# Tuning a two-helix minibinder against ribonuclease M5

The starting design was a 63-residue minibinder with two helices, and it had no reliably predicted position on its target, ribonuclease M5 from Lactobacillaceae.

Target: MIKEVLVVEGRDDTKRLQEALGPVDTIETHGFALPPETVAAIKEAQARRGVIIFTDPDHAGEKIRRAILAAVPGAKQAFLPRTAGIPVKQGTLGVEHASNETIRTALAQVYTPTAAAPSTDPVTEEDLLRLGLAGVPQAVTLRDYVAATLHLGHVNGKQLLKRLNAFAITPSQLGAVVRAWPGNSRKDNVYGG

Starting binder: MTNRELLERIERLDNRLDELVEERIDAMGDPEEAERLDAEIDRQDAIFYEHMEEAYRRLEAAQ

This is the structural model for those sequences.
């Protein structure tokens, strides 16, 4: 049962989360606007109960997430995978379209910010290159898979490196996920162009 | 457009969108600039998403 207040983008997200989780309390950010009164409400909720930022897995959702973290650095974070939010109809993606299982799984993997000791085995840019997570055309889809599997939301190569290390994911853990990627099939050459 | 060209374009769009998000955060005291950036992010993200869906369609067809 979630004690924290969930910070979401709008009313449809709140409705969907209540359908999936039962009674939960939310603060709605009115899309990607972040008015001062909304920021104040988030700060108050953080002080009283804690908050979990749970925005859509797209660039608009990342915009909101980063703005909230700038104002409330202690906020916890949960992430939908982009694939889980793929709409049936063009142009929609997000919490309001996610299945109950996807929502529950994402919220079971809440990341708490840590300013404690740095990782003793950090992922490096060289690791990303070696693993195909940067520097090759297929990196785009592999990063999408890795982010979905590790519950990291949407990331480009730069953001992936930062988030892996912020959440203390090791090169060994990352490598295991990459090896499991279904798109890593050696049959690509068999099917031709 | 070849599969390579499609994926390279997606990478450029993804990186451009990340830059736009940073610019949007920096514009939090400027409502007119914020609105312009929000509209640009929405437009570019729709293109990015369309290209990602196409990339997945091609990957499935090749499997």
């Amino acid at each position: 049962m979630i004690k924290e207040v969930l910070v979401v983008e709008g009313r449809d997200d709140t409705k969907r989360l209540q359908e999936a989780l039962g009674p939960v309390d939310t603060i709605e950010t009115h899309g990607f606007a972040l008015p001062p009164e909304t920021v104040a409400a988030i700060k108050e909720a953080q002080a009283r109960r804690g908050v979990i930022i749970f925005t859509d897995p797209d660039h608009a959702g990342e915009k909101i997430r980063r703005a909230i973290l700038a104002a409330v650095p202690g906020a916890k974070q949960a992430f939908l995978p982009r694939t889980a939010g793929i709409p049936v109809k063009q142009g929609t993606l997000g919490v309001e379209h996610a299945s109950n299982e996807t929502i529950r799984t994402a919220l079971a993997q809440v990341y708490t910010p840590t300013a404690a000791a740095p990782s003793t085995d950090p992922v490096t840019e060289e690791d990303l290159l070696r693993l195909g997570l940067a520097g090759v055309p297929q990196a785009v889809t592999l990063r999408d898979y890795v982010a979905a599997t590790l519950h990291l939301g949407h990331v480009n190569g730069k953001q992936l490196l930062k988030r892996l290390n912020a959440f203390a994911i090791t090169p060994s853990q990352l490598g295991a996920v990459v090896r499991a990627w279904p798109g890593n099939s050696r049959k690509d050459n068999v099917y031709g162009g | 457009m070849t599969n390579r060209e499609l994926l390279e374009r997606i990478e450029r769009l993804d990186n451009r969108l990340d830059e736009l998000v940073e610019e949007r955060i920096d514009a939090m005291g400027d409502p007119e600039e914020a609105e312009r950036l929000d509209a640009e992010i929405d437009r570019q993200d729709a293109i990015f998403y369309e290209h990602m869906e196409e990339a997945y369609r091609r990957l499935e067809a090749a499997q």

All structures and binding changes here were computational predictions, not observations. Each variant was built on the incumbent, the best design so far, and its changes were kept only if it took over that role.

## p.Arg24Phe

Arg24, in the binder's first helix, had no identifiable partner in the undocked start. With p.Arg24Phe, predicted binding was far better, making this variant the incumbent. The ring lay against target Phe32 and Lys63, probably supplying a hydrophobic anchor where arginine had put positive charge near a lysine.

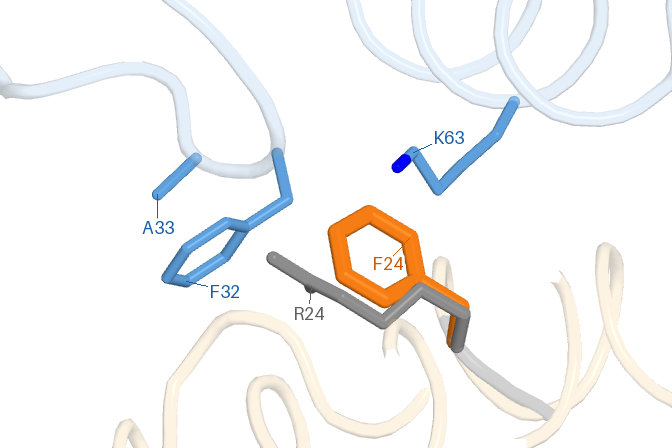
p.Arg24Phe beside target Phe32 and Lys63, with the old side chain gray, the new one orange and target residues blue. These views use one predicted model apiece and draw its polar contacts as dashes; the text follows the consensus of the predictions, so the two can differ.

## p.Asp14Asn

Binder Asp14 hydrogen-bonded to target His59 and His154 and touched Asn156. For p.Asp14Asn, the computed strength of binding shrank. Asparagine kept only the Asn156 contact, suggesting that the histidines preferred a charged hydrogen-bond acceptor to a neutral amide.

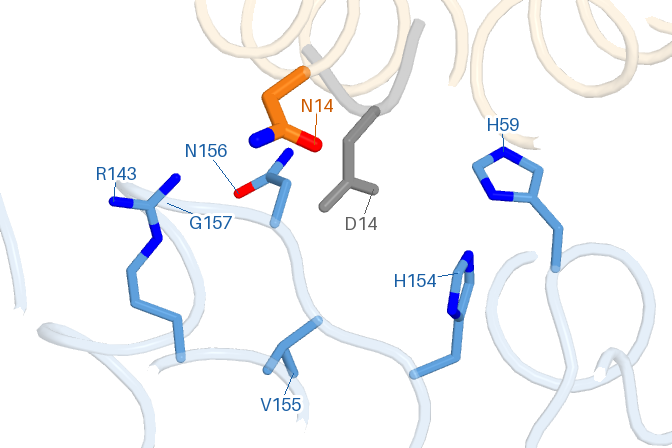
p.Asp14Asn with target His59, His154 and Asn156.

## p.Val21Ile and p.Asp45Ser

Binder Val21 rested on target Lys63 and Arg66. Asp45, in the second helix, hydrogen-bonded to target His59 but sat near the like-charged Asp58. Put simply, the pair was predicted to stick far more tightly, and it became the incumbent.

Ile21 kept the same partners with more hydrocarbon, while Ser45 still bonded to His59 without the repulsion. Either could explain the gain, as neither was tried alone.

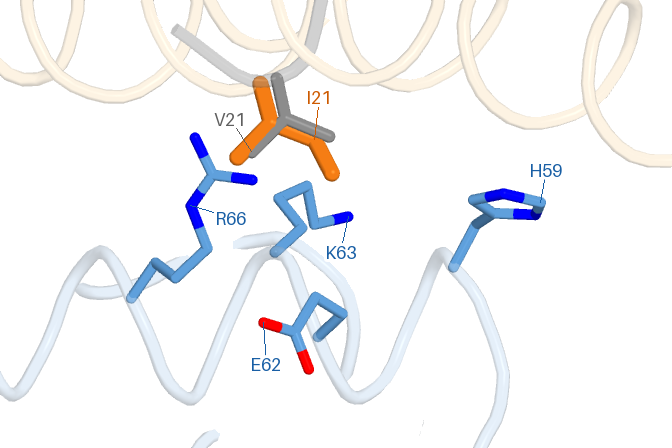
p.Val21Ile with target Lys63 and Arg66.

## p.Glu11Asp

Binder Glu11 touched target Val140 and formed a salt bridge with Arg143. Shortening it appeared inconsequential for predicted binding. Aspartate kept both interactions, so either acid seemed able to reach.

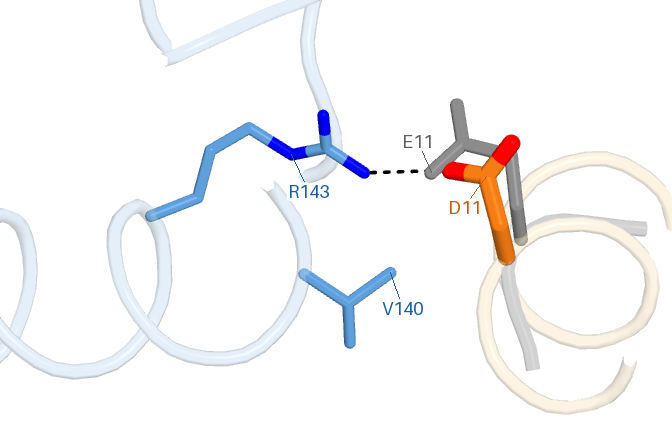
p.Glu11Asp with target Val140 and Arg143.

## p.Arg16Ile and p.Glu35Arg

Binder Arg16 had no lasting partner, and Glu35 leaned on target Phe32. Relative to the incumbent, these changes left the modelled association about the same. Ile16 stayed clear of the target and Arg35 still met Phe32, a contact apparently indifferent to charge.

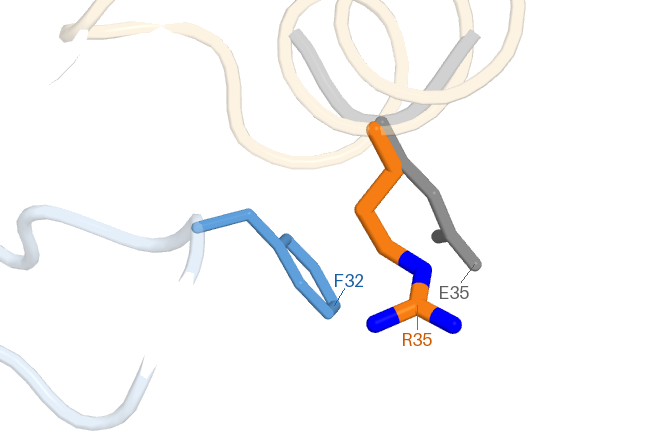
p.Glu35Arg beside target Phe32.

## p.Leu17Tyr and p.Ile41Glu

Binder Leu17 sat against target His59, and Ile41 against target Lys63. The prediction came back worse than for the incumbent. Yet Tyr17 added a hydrogen bond to the His59 backbone, and Glu41 a salt bridge to Lys63. Ring bulk or the cost of stripping water from polar groups may have outweighed those bonds.

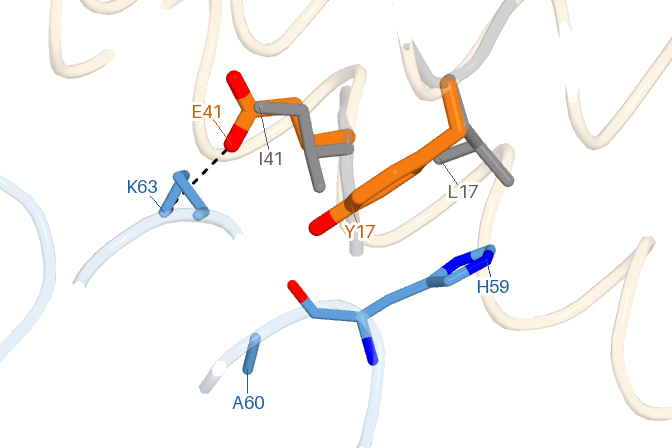
p.Leu17Tyr and p.Ile41Glu with target His59 and Lys63.

## p.Phe24Tyr

Binder Phe24 contacted target Phe32 and Lys63. With tyrosine there, the predicted strength of binding persisted. Tyr24 kept those partners, reached Ala33 and hydrogen-bonded to the Phe32 backbone, so the ring probably did the work, with the hydroxyl merely tolerated.

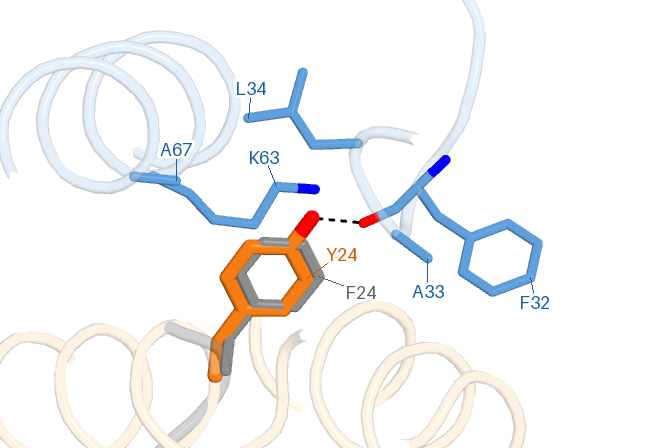
p.Phe24Tyr with target Phe32, Ala33 and Lys63.

## p.Arg4Pro and p.Asp18Asn

Binder Arg4 touched target Pro137. Asp18 formed salt bridges with target Arg66 and Lys158, hydrogen-bonded to Gln159 and touched Asn156. The variant was expected to stick much as before. Pro4 met target Gly192 instead, while Asn18 hydrogen-bonded to Arg66 and stayed on Asn156, suggesting that those salt bridges were dispensable.

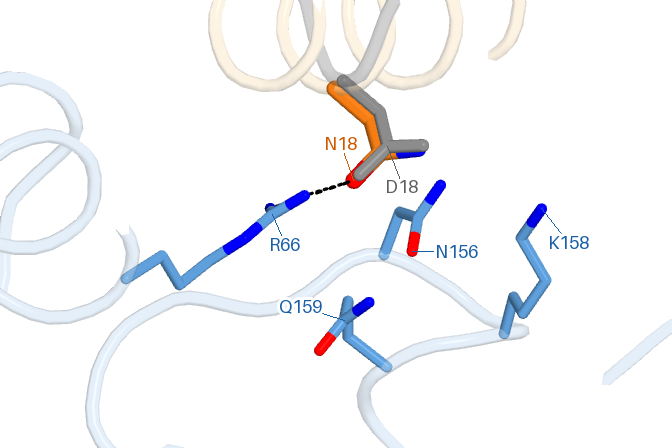
p.Asp18Asn with target Arg66, Asn156, Lys158 and Gln159.

## p.Ile21Asn and p.Phe48His

Binder Ile21 lay on target Lys63 and Arg66, and Phe48 on target His59 and His154. Together, the changes appeared severely detrimental to predicted binding. No dependable docking remained. Both replaced hydrophobic packing with polar groups, a plausible cause, though their separate costs were unknown.

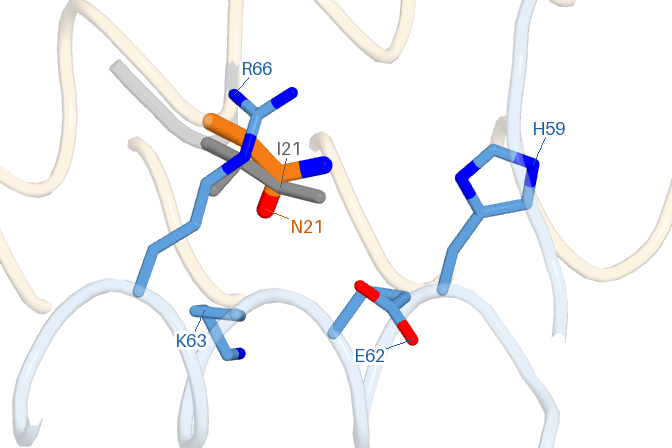
p.Ile21Asn with target Lys63 and Arg66.

## p.Asn15Ser and p.Gln63Tyr

Binder Asn15 only grazed target Asn156, and the binder's terminal Gln63 touched target Arg186. Against the incumbent, the computed association was essentially unaltered. Ser15 had no regular partner and Tyr63 still met Arg186, consistent with both positions being peripheral.

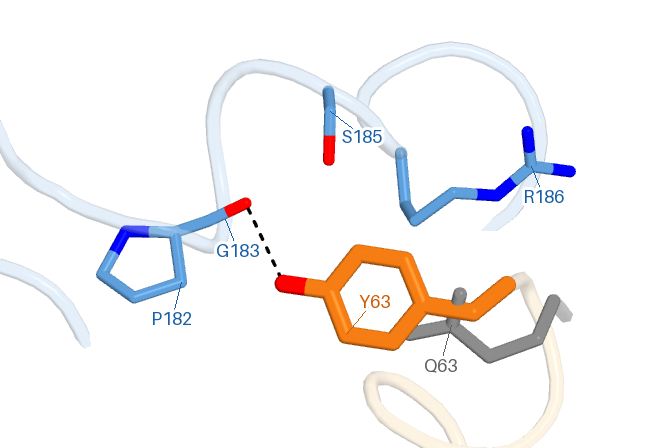
p.Gln63Tyr beside target Arg186.

## p.Glu11Asp and p.Glu35Arg

Two earlier changes returned together, replacing binder Glu11, on target Val140 and Arg143, and Glu35, on target Phe32. The prediction was equivalent to the incumbent's. Both replacements kept those partners, reinforcing the impression of tolerant positions.

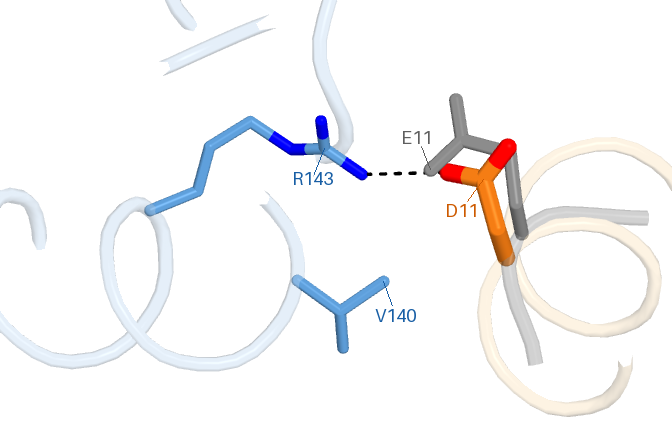
p.Glu11Asp with target Val140 and Arg143.

## p.Asn15Thr and p.Met52Val

Binder Asn15 brushed target Asn156, while Met52 rested on target Asp144. For this variant, the modelled strength of binding fell. Thr15 remained marginal, and Val52 left Asp144 and scarcely reached target Arg82. Valine's shorter reach was the likelier culprit, though it was not isolated.

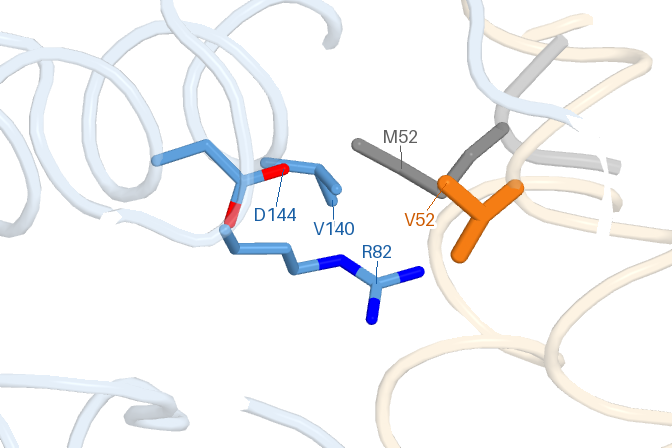
p.Met52Val with target Arg82, Val140 and Asp144.

## p.Asn3Val and p.Glu22Tyr

Binder Asn3 hydrogen-bonded to the backbone of target Val190, and Glu22 formed a salt bridge with target Arg66. In short, the variant was predicted to hold on about as well as before. Val3 settled against target Tyr191 and Tyr22 hydrogen-bonded to target Gln159, perhaps offsetting what was lost.

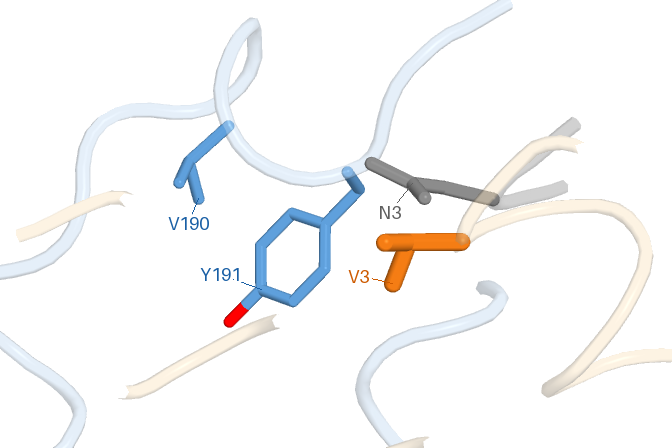
p.Asn3Val with target Val190 and Tyr191.

## p.Ile25His

Binder Ile25 nestled against target Arg66 and Ala67. Histidine there appeared highly detrimental to computed binding. It kept both partners and even hydrogen-bonded to the backbone of target Lys63 and Ala67, but neighbors suffered: binder Glu22 lost its bridge to Arg66, and Met28 left target Leu34. A flat, polar ring probably fitted poorly where a branched hydrocarbon had sat.

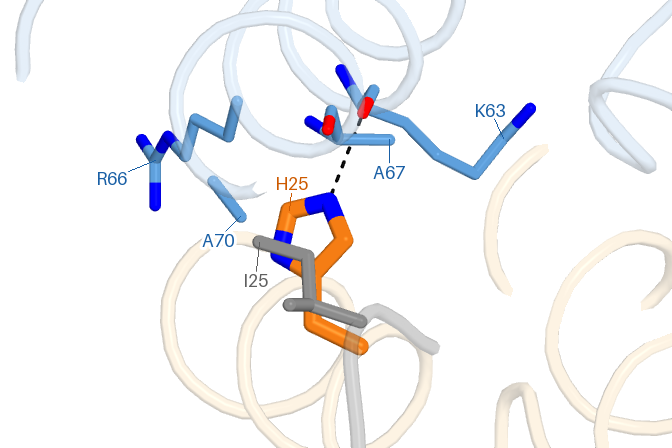
p.Ile25His with target Lys63, Arg66 and Ala67.

## p.Asp14Ala and p.Ser45Tyr

Binder Asp14 now formed a salt bridge with target Arg143 and touched Asn156, while Ser45 hydrogen-bonded to target His59. Relative to the incumbent, the pair greatly weakened the predicted association. The binder could no longer be placed reliably. Removing the acid, which had already cost binding once, and crowding His59 with tyrosine could both have contributed.

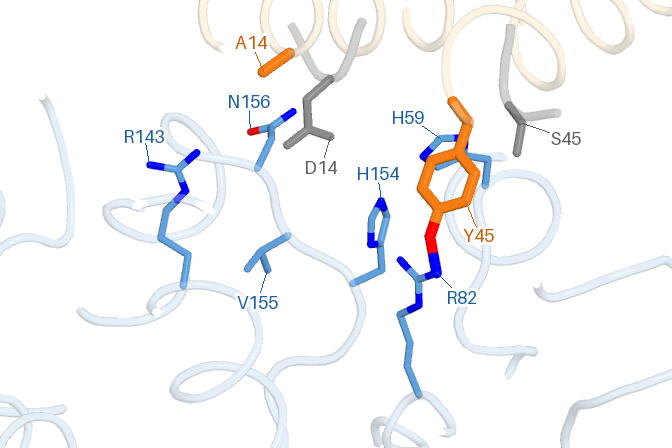
p.Asp14Ala and p.Ser45Tyr with target His59, Arg143 and Asn156.

## p.Leu17Val and p.Glu53Asp

Binder Leu17 touched target His59, and Glu53 touched target Pro87. The predicted result was better, and this variant became the incumbent.

Both shorter side chains kept their partners. Binder Asp14 traded its Arg143 bridge for a hydrogen bond to His59, and Tyr49 bonded to the His59 backbone. Less bulk at position 17 may have improved the fit, but those bonds also appeared in variants that gained nothing, so the contacts left the cause unclear.

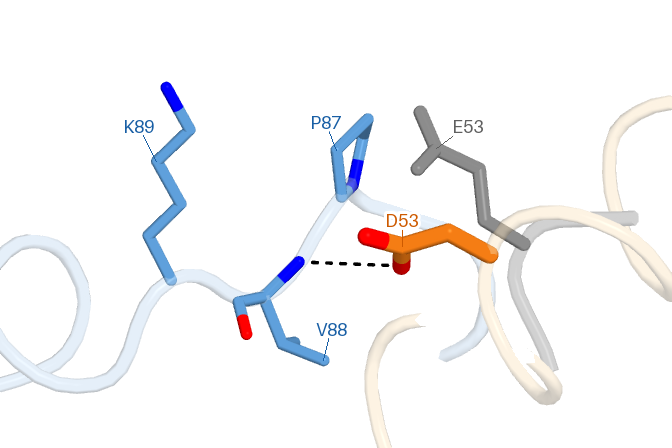
p.Glu53Asp beside target Pro87 and Val88.

## p.Phe24Met and p.Gln63Met

Binder Phe24 lay on target Phe32 and Lys63, and binder Gln63 on target Arg186. With methionine at both positions, the expected strength of binding dropped. Met24 kept its partners, but Met63 had no consistent contact and the binder shifted. Since tyrosine had been tolerated at both positions, the lost ring at 24 was a reasonable, unproven suspect.

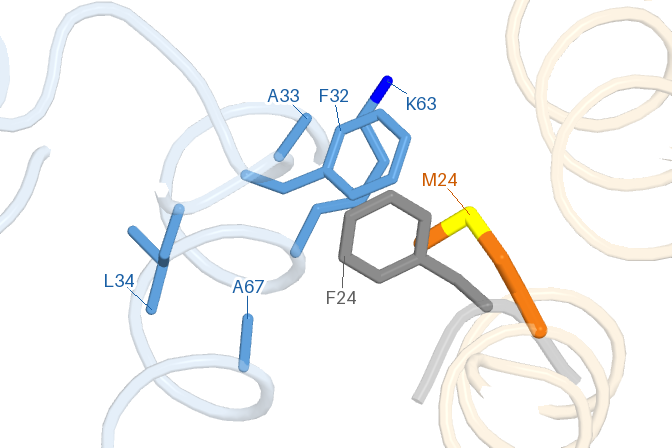
p.Phe24Met with target Phe32 and Lys63.

## p.Glu11Tyr and p.Ile25Val

Binder Glu11 met target Val140 and bridged to Arg143, while Ile25 covered target Arg66 and Ala67. Simply put, the variant was predicted to stick far less tightly. Tyr11 hardly reached Arg143, and Val25 lost Ala67. The missing salt bridge, the thinner packing or both could have been responsible.

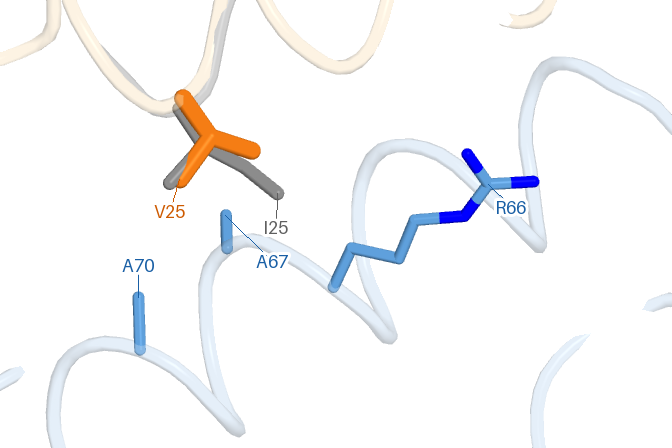
p.Ile25Val with target Arg66 and Ala67.

## The final design and what the target wants

The best design carried p.Leu17Val, p.Val21Ile, p.Arg24Phe, p.Asp45Ser and p.Glu53Asp. It had a confidently modelled interface and was predicted to bind far better than the start.

Final binder: MTNRELLERIERLDNRVDELIEEFIDAMGDPEEAERLDAEIDRQSAIFYEHMDEAYRRLEAAQ

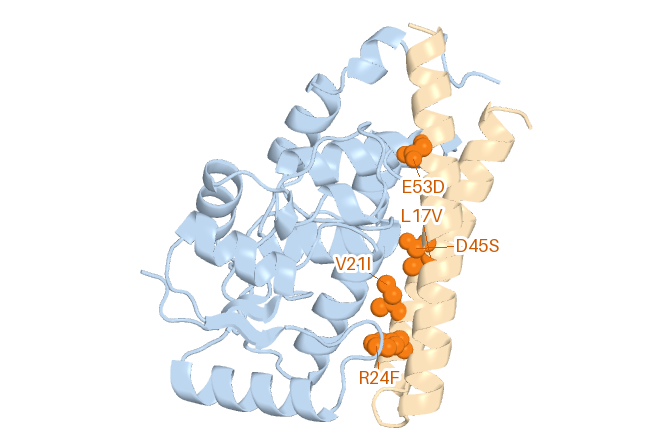
The final complex, with the target pale blue, the binder pale orange and side chains that differ from the start as orange spheres.

The predictions favored a hydrophobic patch on the binder's first helix: an aromatic ring at 24 against target Phe32 and Lys63, and isoleucines at 21 and 25 along target Lys63, Arg66 and Ala67. They also favored aspartate at 14, near target His59, His154 and Arg143, and either acid at 11 for Arg143.

Evidence from paired changes pointed to small residues at binder positions 17 and 45 beside target His59, with Phe48 against the target's histidines, hydrophobic Ile41 on target Lys63 and long Met52 reaching target Asp144. Binder positions 3, 4, 16, 18, 22 and 35 tolerated the substitutions tried.

The predictions argued against polar groups in the hydrophobic patch, loss of the acids at 11 and 14, and bulky newcomers beside target His59. An added hydrogen bond or salt bridge was not, by itself, a sign of stronger predicted binding.